# Mutating a minibinder against a Bacteroidota four-helix bundle protein

Target, a four-helix bundle protein from Bacteroidota, possibly a single domain of it: MKGSENIIVKLTFDFALEIINYCETLEANKRFVIANQLLKSGTSIGTNVREAQNAESKKDFIHKFKIAAKEIEETIYWLDLCHFSKSYPDCSHLKTQIQPITKIIKI

Starting minibinder, 63 residues: QNITLDEFVFGDDSPFSDETKIKIGKRILKVVKGLVKKGALKNTPSVRKTIKMYKDIIKELEQ

Structure prediction before any mutation:
């Protein structure tokens, strides 16, 4: 395992950065309530994945990944609301970016 | 002590059978290679080493 990239940590961090950028756009468009919810859930994916790296046990590791999975589902819900709302900025890149993360987290 | 996903799935104390490890490894490999091909993940030396690692693990498990 030595010398390899920690893929899930990297992907969730990069996703969190894109979530921040999109939420800033939402705030610029006065969508404060949705921006707050999306920011919390979207960045929580990466924080739980990173916390899993410091887990005290395999049970704790699994728990952190289950929390990350819950945050993924919430984030997808907020992104779907943004997507089907006529006046919301395009979020298709986030809906695409979250898919590989979902596939890895659900293993 | 640090527990990476790779150590959890493929390490000595893994809860998974060899068959399950192969399935997980192939899923991760497909995701990573797909991201590199699309330009969504930069093809750094670290990423190339990671791809090789998954290929090698799968090869050993399939023996």
């Amino acid at each position: 395992m030595k010398g390899s990239e920690n893929i899930i940590v990297k992907l969730t961090f990069d996703f969190a950065l894109e979530i921040i950028n999109y939420c800033e756009t939402l705030e610029a468009n006065k969508r404060f309530v949705i921006a707050n919810q999306l920011l919390k859930s979207g960045t929580s994916i990466g924080t739980n994945v990173r916390e899993a790296q410091n887990a005290e046990s395999k049970k704790d590791f699994i728990h952190k990944f289950k929390i990350a999975a819950k945050e993924i589902e919430e984030t997808i819900y907020w992104l779907d609301l943004c997507h089907f709302s006529k006046s919301y900025p395009d979020c298709s890149h986030l809906k695409t970016q979250i898919q590989p993360i979902t596939k890895i987290i659900k293993i | 002590q640090n527990i990476t996903l790779d150590e959890f799935v493929f390490g000595d104390d893994s809860p998974f059978s060899d068959e399950t490890k192969i399935k997980i490894g192939k899923r991760i490999l497909k995701v990573v290679k797909g991201l590199v091909k699309k330009g969504a993940l930069k093809n750094t030396p670290s990423v190339r080493k990671t791809i090789k690692m998954y290929k090698d693990i799968i090869k050993e498990l399939e023996q």

The target's site combined a hydrophobic patch of Phe61, Ile62 and Phe65, bordered by Gln53, Ser57 and Lys58, with a surface formed by its chain ends, including Glu5, Ile7, Leu11, Pro100 and Ile107. The binder's opening loop and first helix covered the patch, while its second and third helices met the chain ends.

None of these binders was made or assayed; all structures and binding effects are predictions.

## Round 1: Gln1→Met

Gln1→Met, at the tip of the binder's opening loop, was predicted to boost binding over the starting design. Glutamine had only grazed target Gln53, Asn54 and Ala55, whereas methionine rested against Ser57. A flexible, nonpolar chain may have settled more readily on this rim. The mutant became the running best.

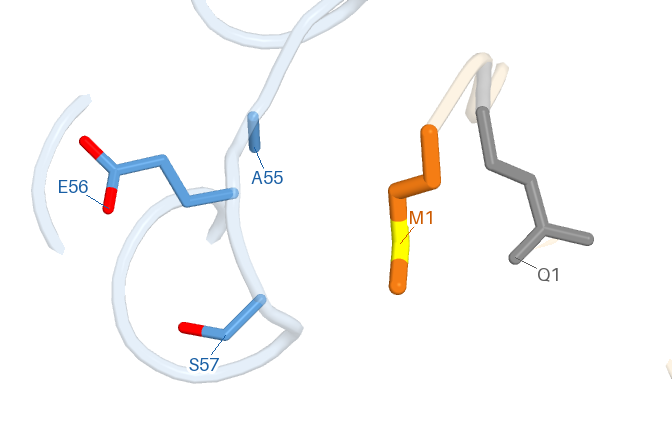
Gln1→Met, with the old side chain in gray, the new one in orange, and target Ala55, Glu56 and Ser57 in blue. Each close-up shows one of several predicted models, with close polar atoms joined by dashes; the text goes by what most predictions agree on, which may be fewer bonds.

## Round 2: Ile3→Met

Ile3→Met, in the same loop, left predicted binding essentially unchanged and was not kept. Both residues lay against target Phe61 and made a backbone-to-backbone hydrogen bond with Gln53, an interaction that needs no particular side chain. Methionine also reached target Lys58, without evident benefit.

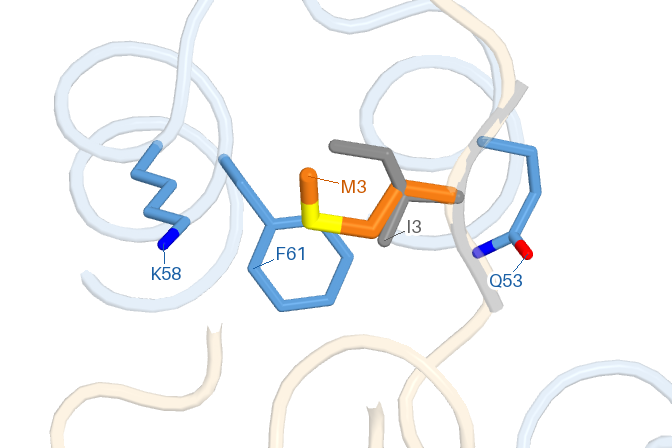
Ile3→Met beside target Gln53, Lys58 and Phe61.

## Round 3: Lys49→Arg

With Lys49→Arg, in the third helix, predicted binding held steady, and the running best stood. Lysine had brushed target Gly3; arginine kept the positive charge and hydrogen-bonded to that residue's backbone. The new bond may have done little more than replace bonds to water.

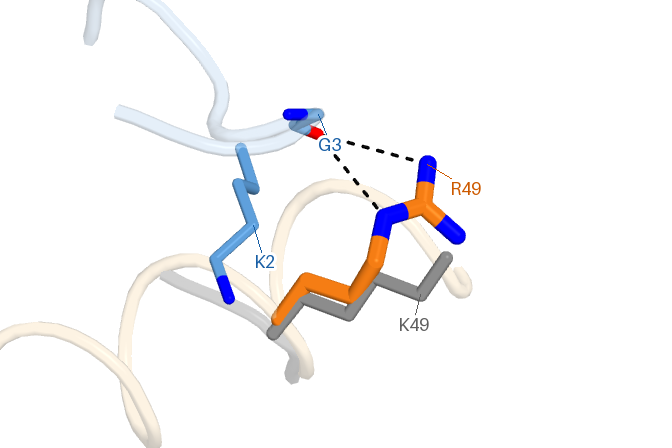
Lys49→Arg near target Lys2 and Gly3.

## Round 4: Asn2→Glu

The opening-loop mutation Asn2→Glu was predicted to diminish binding and was dropped. Glutamate leaned on target Gln53, which asparagine had hardly reached. The closer contact does not explain the loss, although a charge without a partner may have been costly.

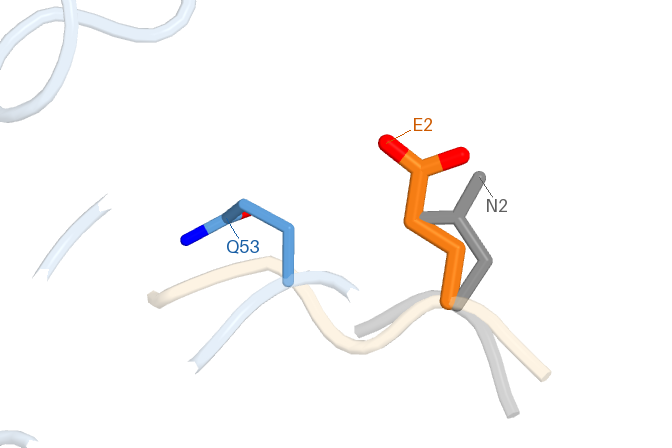
Asn2→Glu with target Gln53.

## Round 5: Phe8→Asp and Val32→Met

Together, Phe8→Asp in the first helix and Val32→Met in the second were predicted to diminish binding greatly. Phenylalanine had covered target Lys58, Phe61 and Ile62, and valine had met Ile7. The mutant could not be placed reliably on the target and was discarded. Burying a carboxylate in a hydrophobic patch is a plausible cause, but neither mutation was tried alone.

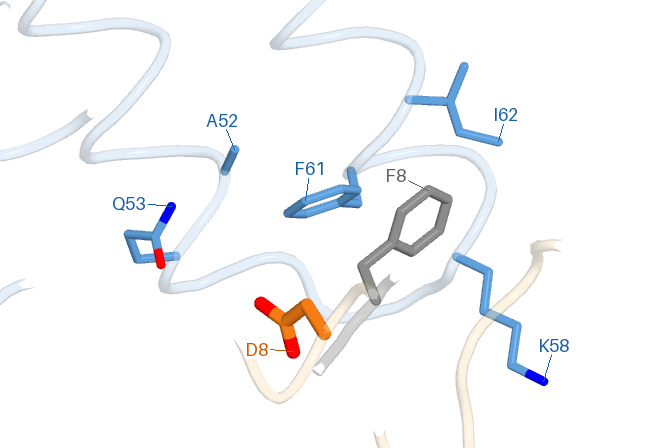
Phe8→Asp with target residues including Lys58, Phe61 and Ile62.

## Round 6: Leu41→Gln

Leu41→Gln, in the loop between the second and third helices, sharply diminished predicted binding. Leucine had lain against target Lys10, but the mutant gave no trustworthy binding geometry. Lysine has a long hydrocarbon stem beneath its charge, which may suit leucine better than a polar amide. Leucine stayed.

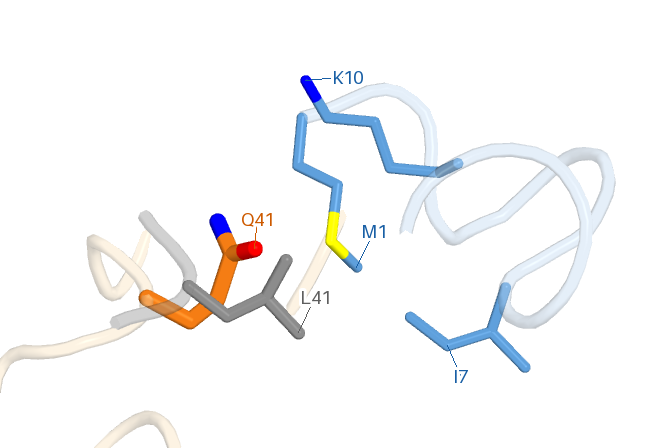
Leu41→Gln with target Met1, Ile7 and Lys10.

## Round 7: Leu5→Val

Shortening an opening-loop side chain through Leu5→Val was predicted to diminish binding severely. Leucine had spanned target Ile8, Phe61, Phe65 and Ile107, while valine retained only Phe65. Leucine's extra reach apparently let it join the hydrophobic patch to the target's chain ends, and it was retained.

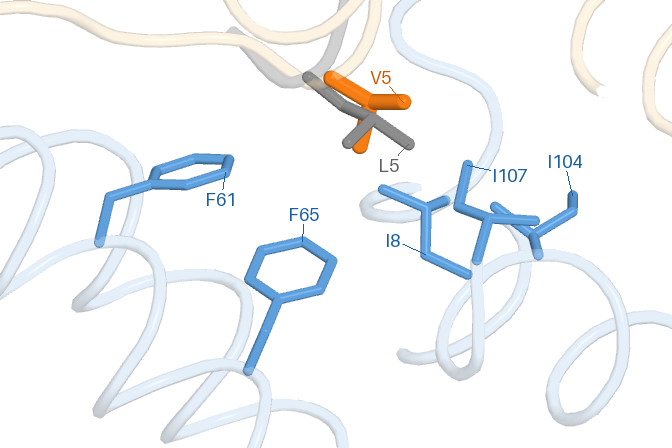
Leu5→Val among target Ile8, Phe61, Phe65, Ile104 and Ile107.

## Round 8: Met1→Ala

Predicted binding diminished when Met1→Ala trimmed the binder's first residue. Alanine gave up the contact with target Ser57 and merely skimmed Gln53, Asn54 and Ala55, as glutamine had. It was probably too short to stand in for methionine, which remained.

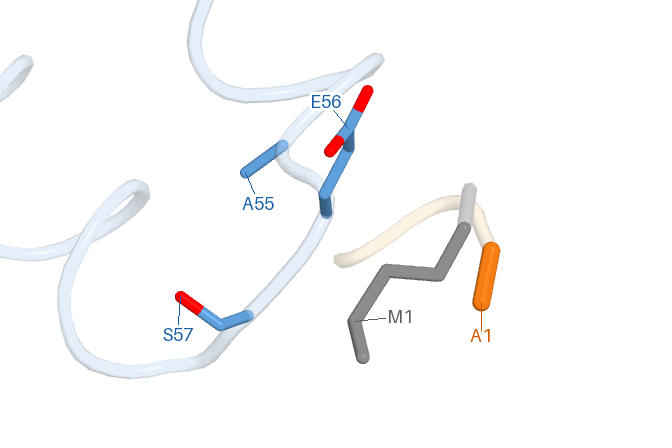
Met1→Ala beside target Ala55, Glu56 and Ser57.

## Round 9: Phe8→Val

Phe8→Val, in the first helix, was predicted to boost binding and joined Met1 in the running best. Valine touched the same target residues as phenylalanine: Lys58, Phe61 and Ile62.

The contacts changed around it. Target Lys58 now hydrogen-bonded to the backbone of binder Glu7 and Asp12 instead of Asp13, and binder Ile3 gained contact with target Ala55. Binder Leu5 lost target Ile8, and binder Ser46 lost a hydrogen bond to target Glu5 while still bonding to its backbone. The compact side chain may have let the helix reseat while keeping the patch covered.

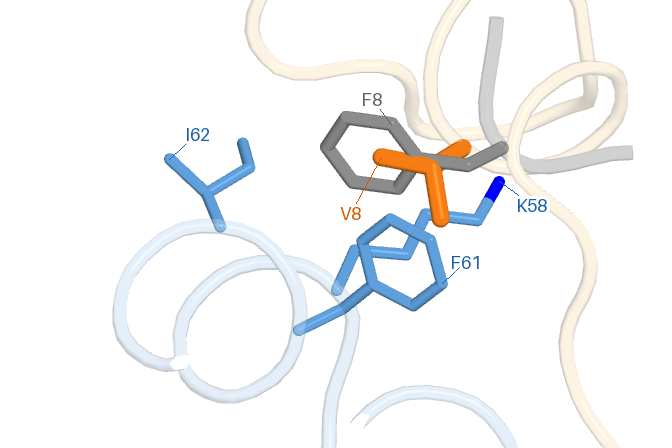
Phe8→Val against target Lys58, Phe61 and Ile62.

## Round 10: Asn2→Glu

Tried again, now alongside Val8, Asn2→Glu made no appreciable difference to predicted binding and was set aside. Asparagine's faint contacts with target Gln53 and Asn54 gave way to a salt bridge with target Lys2. That charge partner may have offset the penalty seen in round 4.

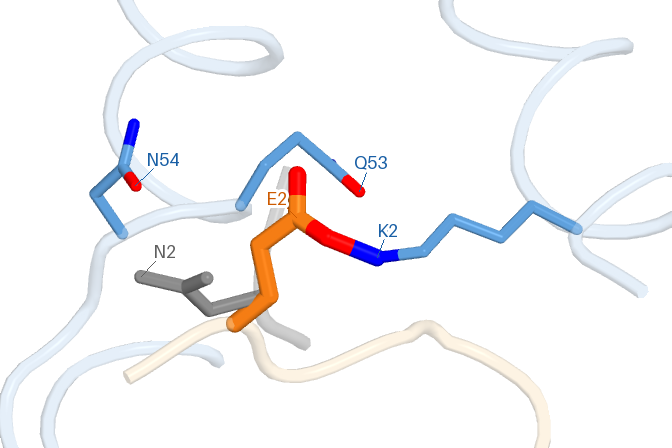
Asn2→Glu near target Lys2, Gln53 and Asn54.

## Round 11: Ser46→Thr

The prediction for Ser46→Thr, in the third helix, was neutral, so serine stayed. Serine had hydrogen-bonded to the backbone of target Glu5, whereas threonine found no lasting partner. The backbone bond between binder Ile3 and target Gln53 also disappeared, suggesting that neither bond was indispensable here.

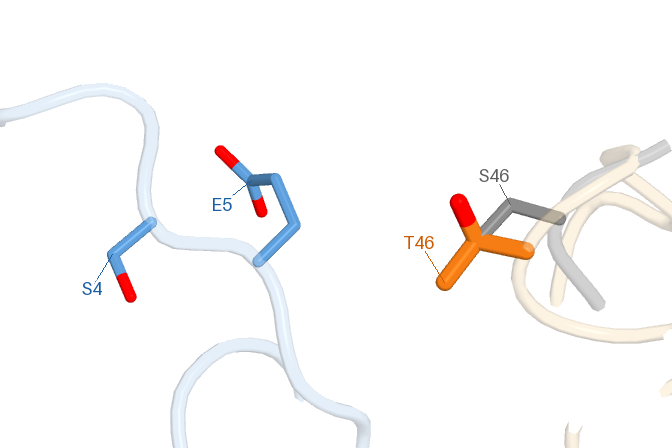
Ser46→Thr beside target Ser4 and Glu5.

## Round 12: Ser14→His

Ser14→His, in the loop after the first helix, was predicted to diminish binding and was rejected. Both residues made only glancing contact with target Lys58, so the effect was probably indirect. Lys58 gained a salt bridge with binder Asp13 and contact with binder Ile3, but lost its bond to the Asp12 backbone. Ile3 also lost its bond to target Gln53 and its contact with Ala55.

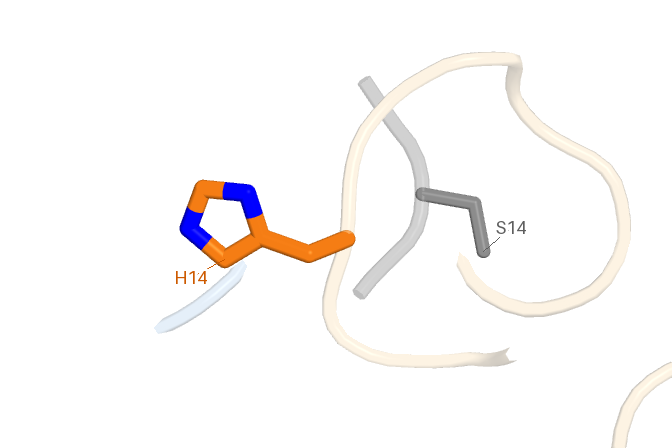
Ser14→His, with the old binder laid onto the new pose and no target residue near enough to draw.

## Round 13: Ile24→Val and Leu35→Met

Pairing Ile24→Val with Leu35→Met in the second helix greatly diminished predicted binding, and neither was kept. Binder residue 24 still met target Ile107, and residue 35 still met target Leu11 and Pro100. Binder Thr50 even gained a hydrogen bond to the backbone of target Glu5. These contacts neither explain the loss nor single out either mutation.

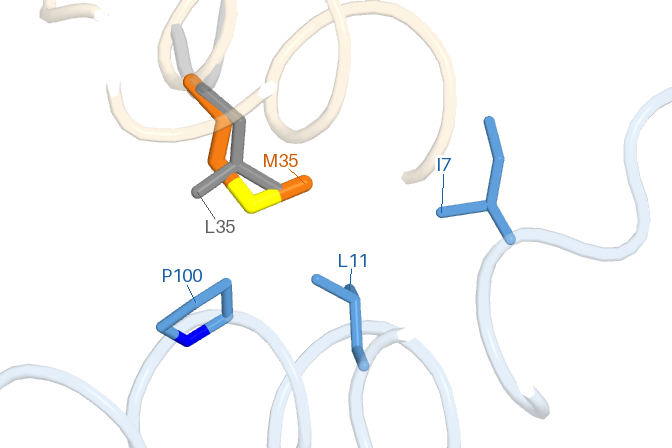
Leu35→Met with target Ile7, Leu11 and Pro100.

## Round 14: Met1→Phe

Met1→Phe, at the binder's tip, was predicted to diminish binding steeply and was abandoned. By this stage methionine only brushed target Gln53 and Asn54, and phenylalanine held no persistent contact. A rigid ring may suit this rim poorly, though so small a change in contacts hardly accounts for so large an effect.

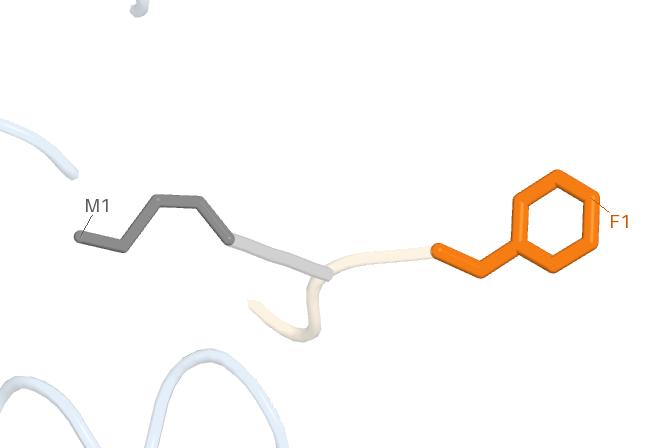
Met1→Phe, with the old binder overlaid on the new pose and no target residue within drawing range.

## Round 15: Val8→Leu and Lys38→Arg

Val8→Leu in the first helix, combined with Lys38→Arg in the second, strongly diminished predicted binding. Leucine kept valine's contacts with target Lys58, Phe61 and Ile62, while arginine lost lysine's light touch on target Thr96. Binder Ile3 parted from target Ala55, binder Phe16 from target Ile62, and the binder's Glu7 backbone from target Lys58. Leucine may have displaced its neighbors, but its effect was not isolated. Both mutations were dropped.

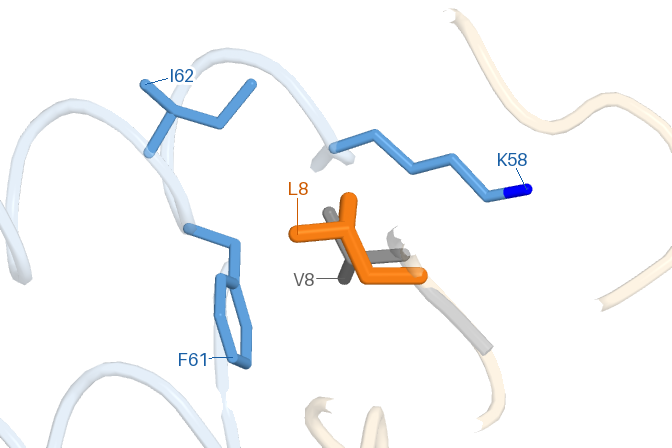
Val8→Leu against target Lys58, Phe61 and Ile62.

## Round 16: Ile3→Met and Glu7→Asp

Ile3→Met in the opening loop and Glu7→Asp in the first helix were jointly predicted to boost binding, and both entered the running best. Methionine preserved the backbone bond to target Gln53 and the contact with Phe61, trading Ala55 for packing against Gln53 and Ser57. Aspartate, shorter but equally charged, kept the backbone bond to target Lys58.

Farther away, binder Ser46 and Thr50 gained hydrogen bonds to target Glu5, while binder Leu41 lost contact with target Ile7. Ile3→Met had been neutral in round 2, so the gain could reflect Asp7, the pairing, or the presence of Val8.

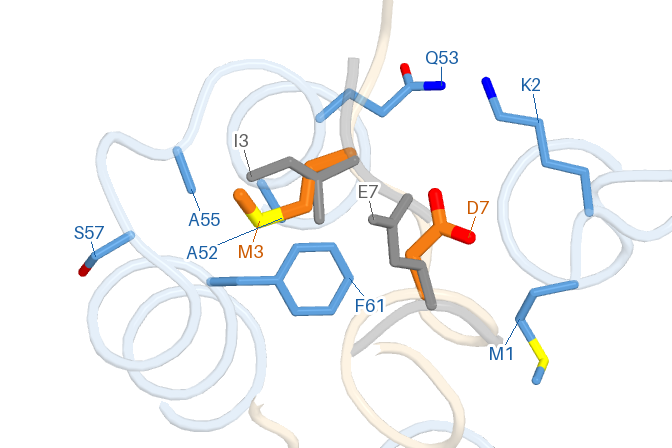
Ile3→Met and Glu7→Asp with target residues including Gln53, Ala55, Ser57 and Phe61.

## Round 17: Val8→Ile

Val8→Ile added one carbon to this first-helix side chain and was predicted to diminish binding greatly. Isoleucine still met target Lys58, Phe61 and Ile62, but the Lys58 hydrogen bond to the backbone of binder Asp7 gave way to one with Asp13. Binder Met3 and Phe16 lost their packing against target Gln53 and Ile62, respectively. The Asp13 bond recalled the Phe8 designs, suggesting that side chains larger than valine seat the helix differently. Valine stayed.

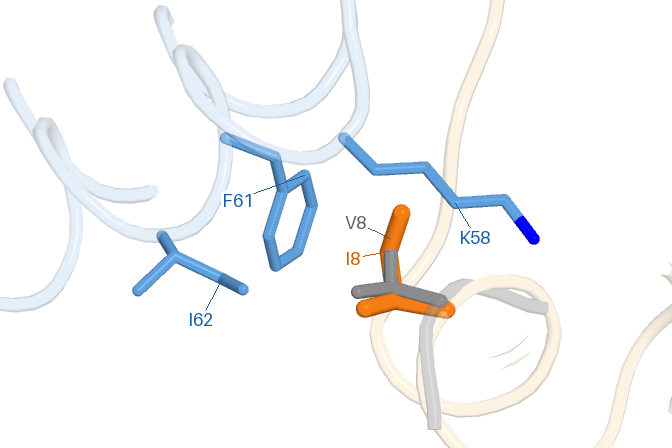
Val8→Ile against target Lys58, Phe61 and Ile62.

## The design carrying Gln1→Met, Ile3→Met, Glu7→Asp and Phe8→Val

The best design overall came from round 16: MNMTLDDVVFGDDSPFSDETKIKIGKRILKVVKGLVKKGALKNTPSVRKTIKMYKDIIKELEQ

It was predicted to bind far better than the starting design, with a confidently modelled interface.

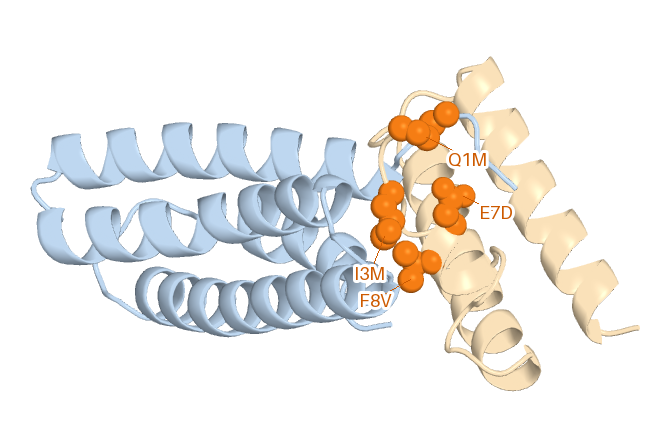
The final complex, with the target in pale blue, the binder in pale orange and the side chains that differ from the start as orange spheres.

## What this target wants from a binder

The predictions favor closely fitted nonpolar side chains over target Phe61, Ile62 and Phe65: leucine for reach at binder position 5 and compact valine at position 8. They also favor leucine at 41 against target Lys10, methionine at 1, and Met3 together with Asp7. In the best model, binder Ile24, Val31, Val32 and Leu35 covered the target's chain ends, the binder's backbone hydrogen-bonded to target Gln53 and Lys58, and its Ser46 and Thr50 engaged target Glu5.

The predictions disfavor valine at binder position 5, isoleucine at 8, glutamine at 41, histidine at 14, and alanine or phenylalanine at 1. Asp8 with Met32, Leu8 with Arg38, and Val24 with Met35 are disfavored as pairs. An added hydrogen bond or salt bridge at the rim was not enough to boost predicted binding, whereas a single carbon more or less on the hydrophobic patch could greatly diminish it.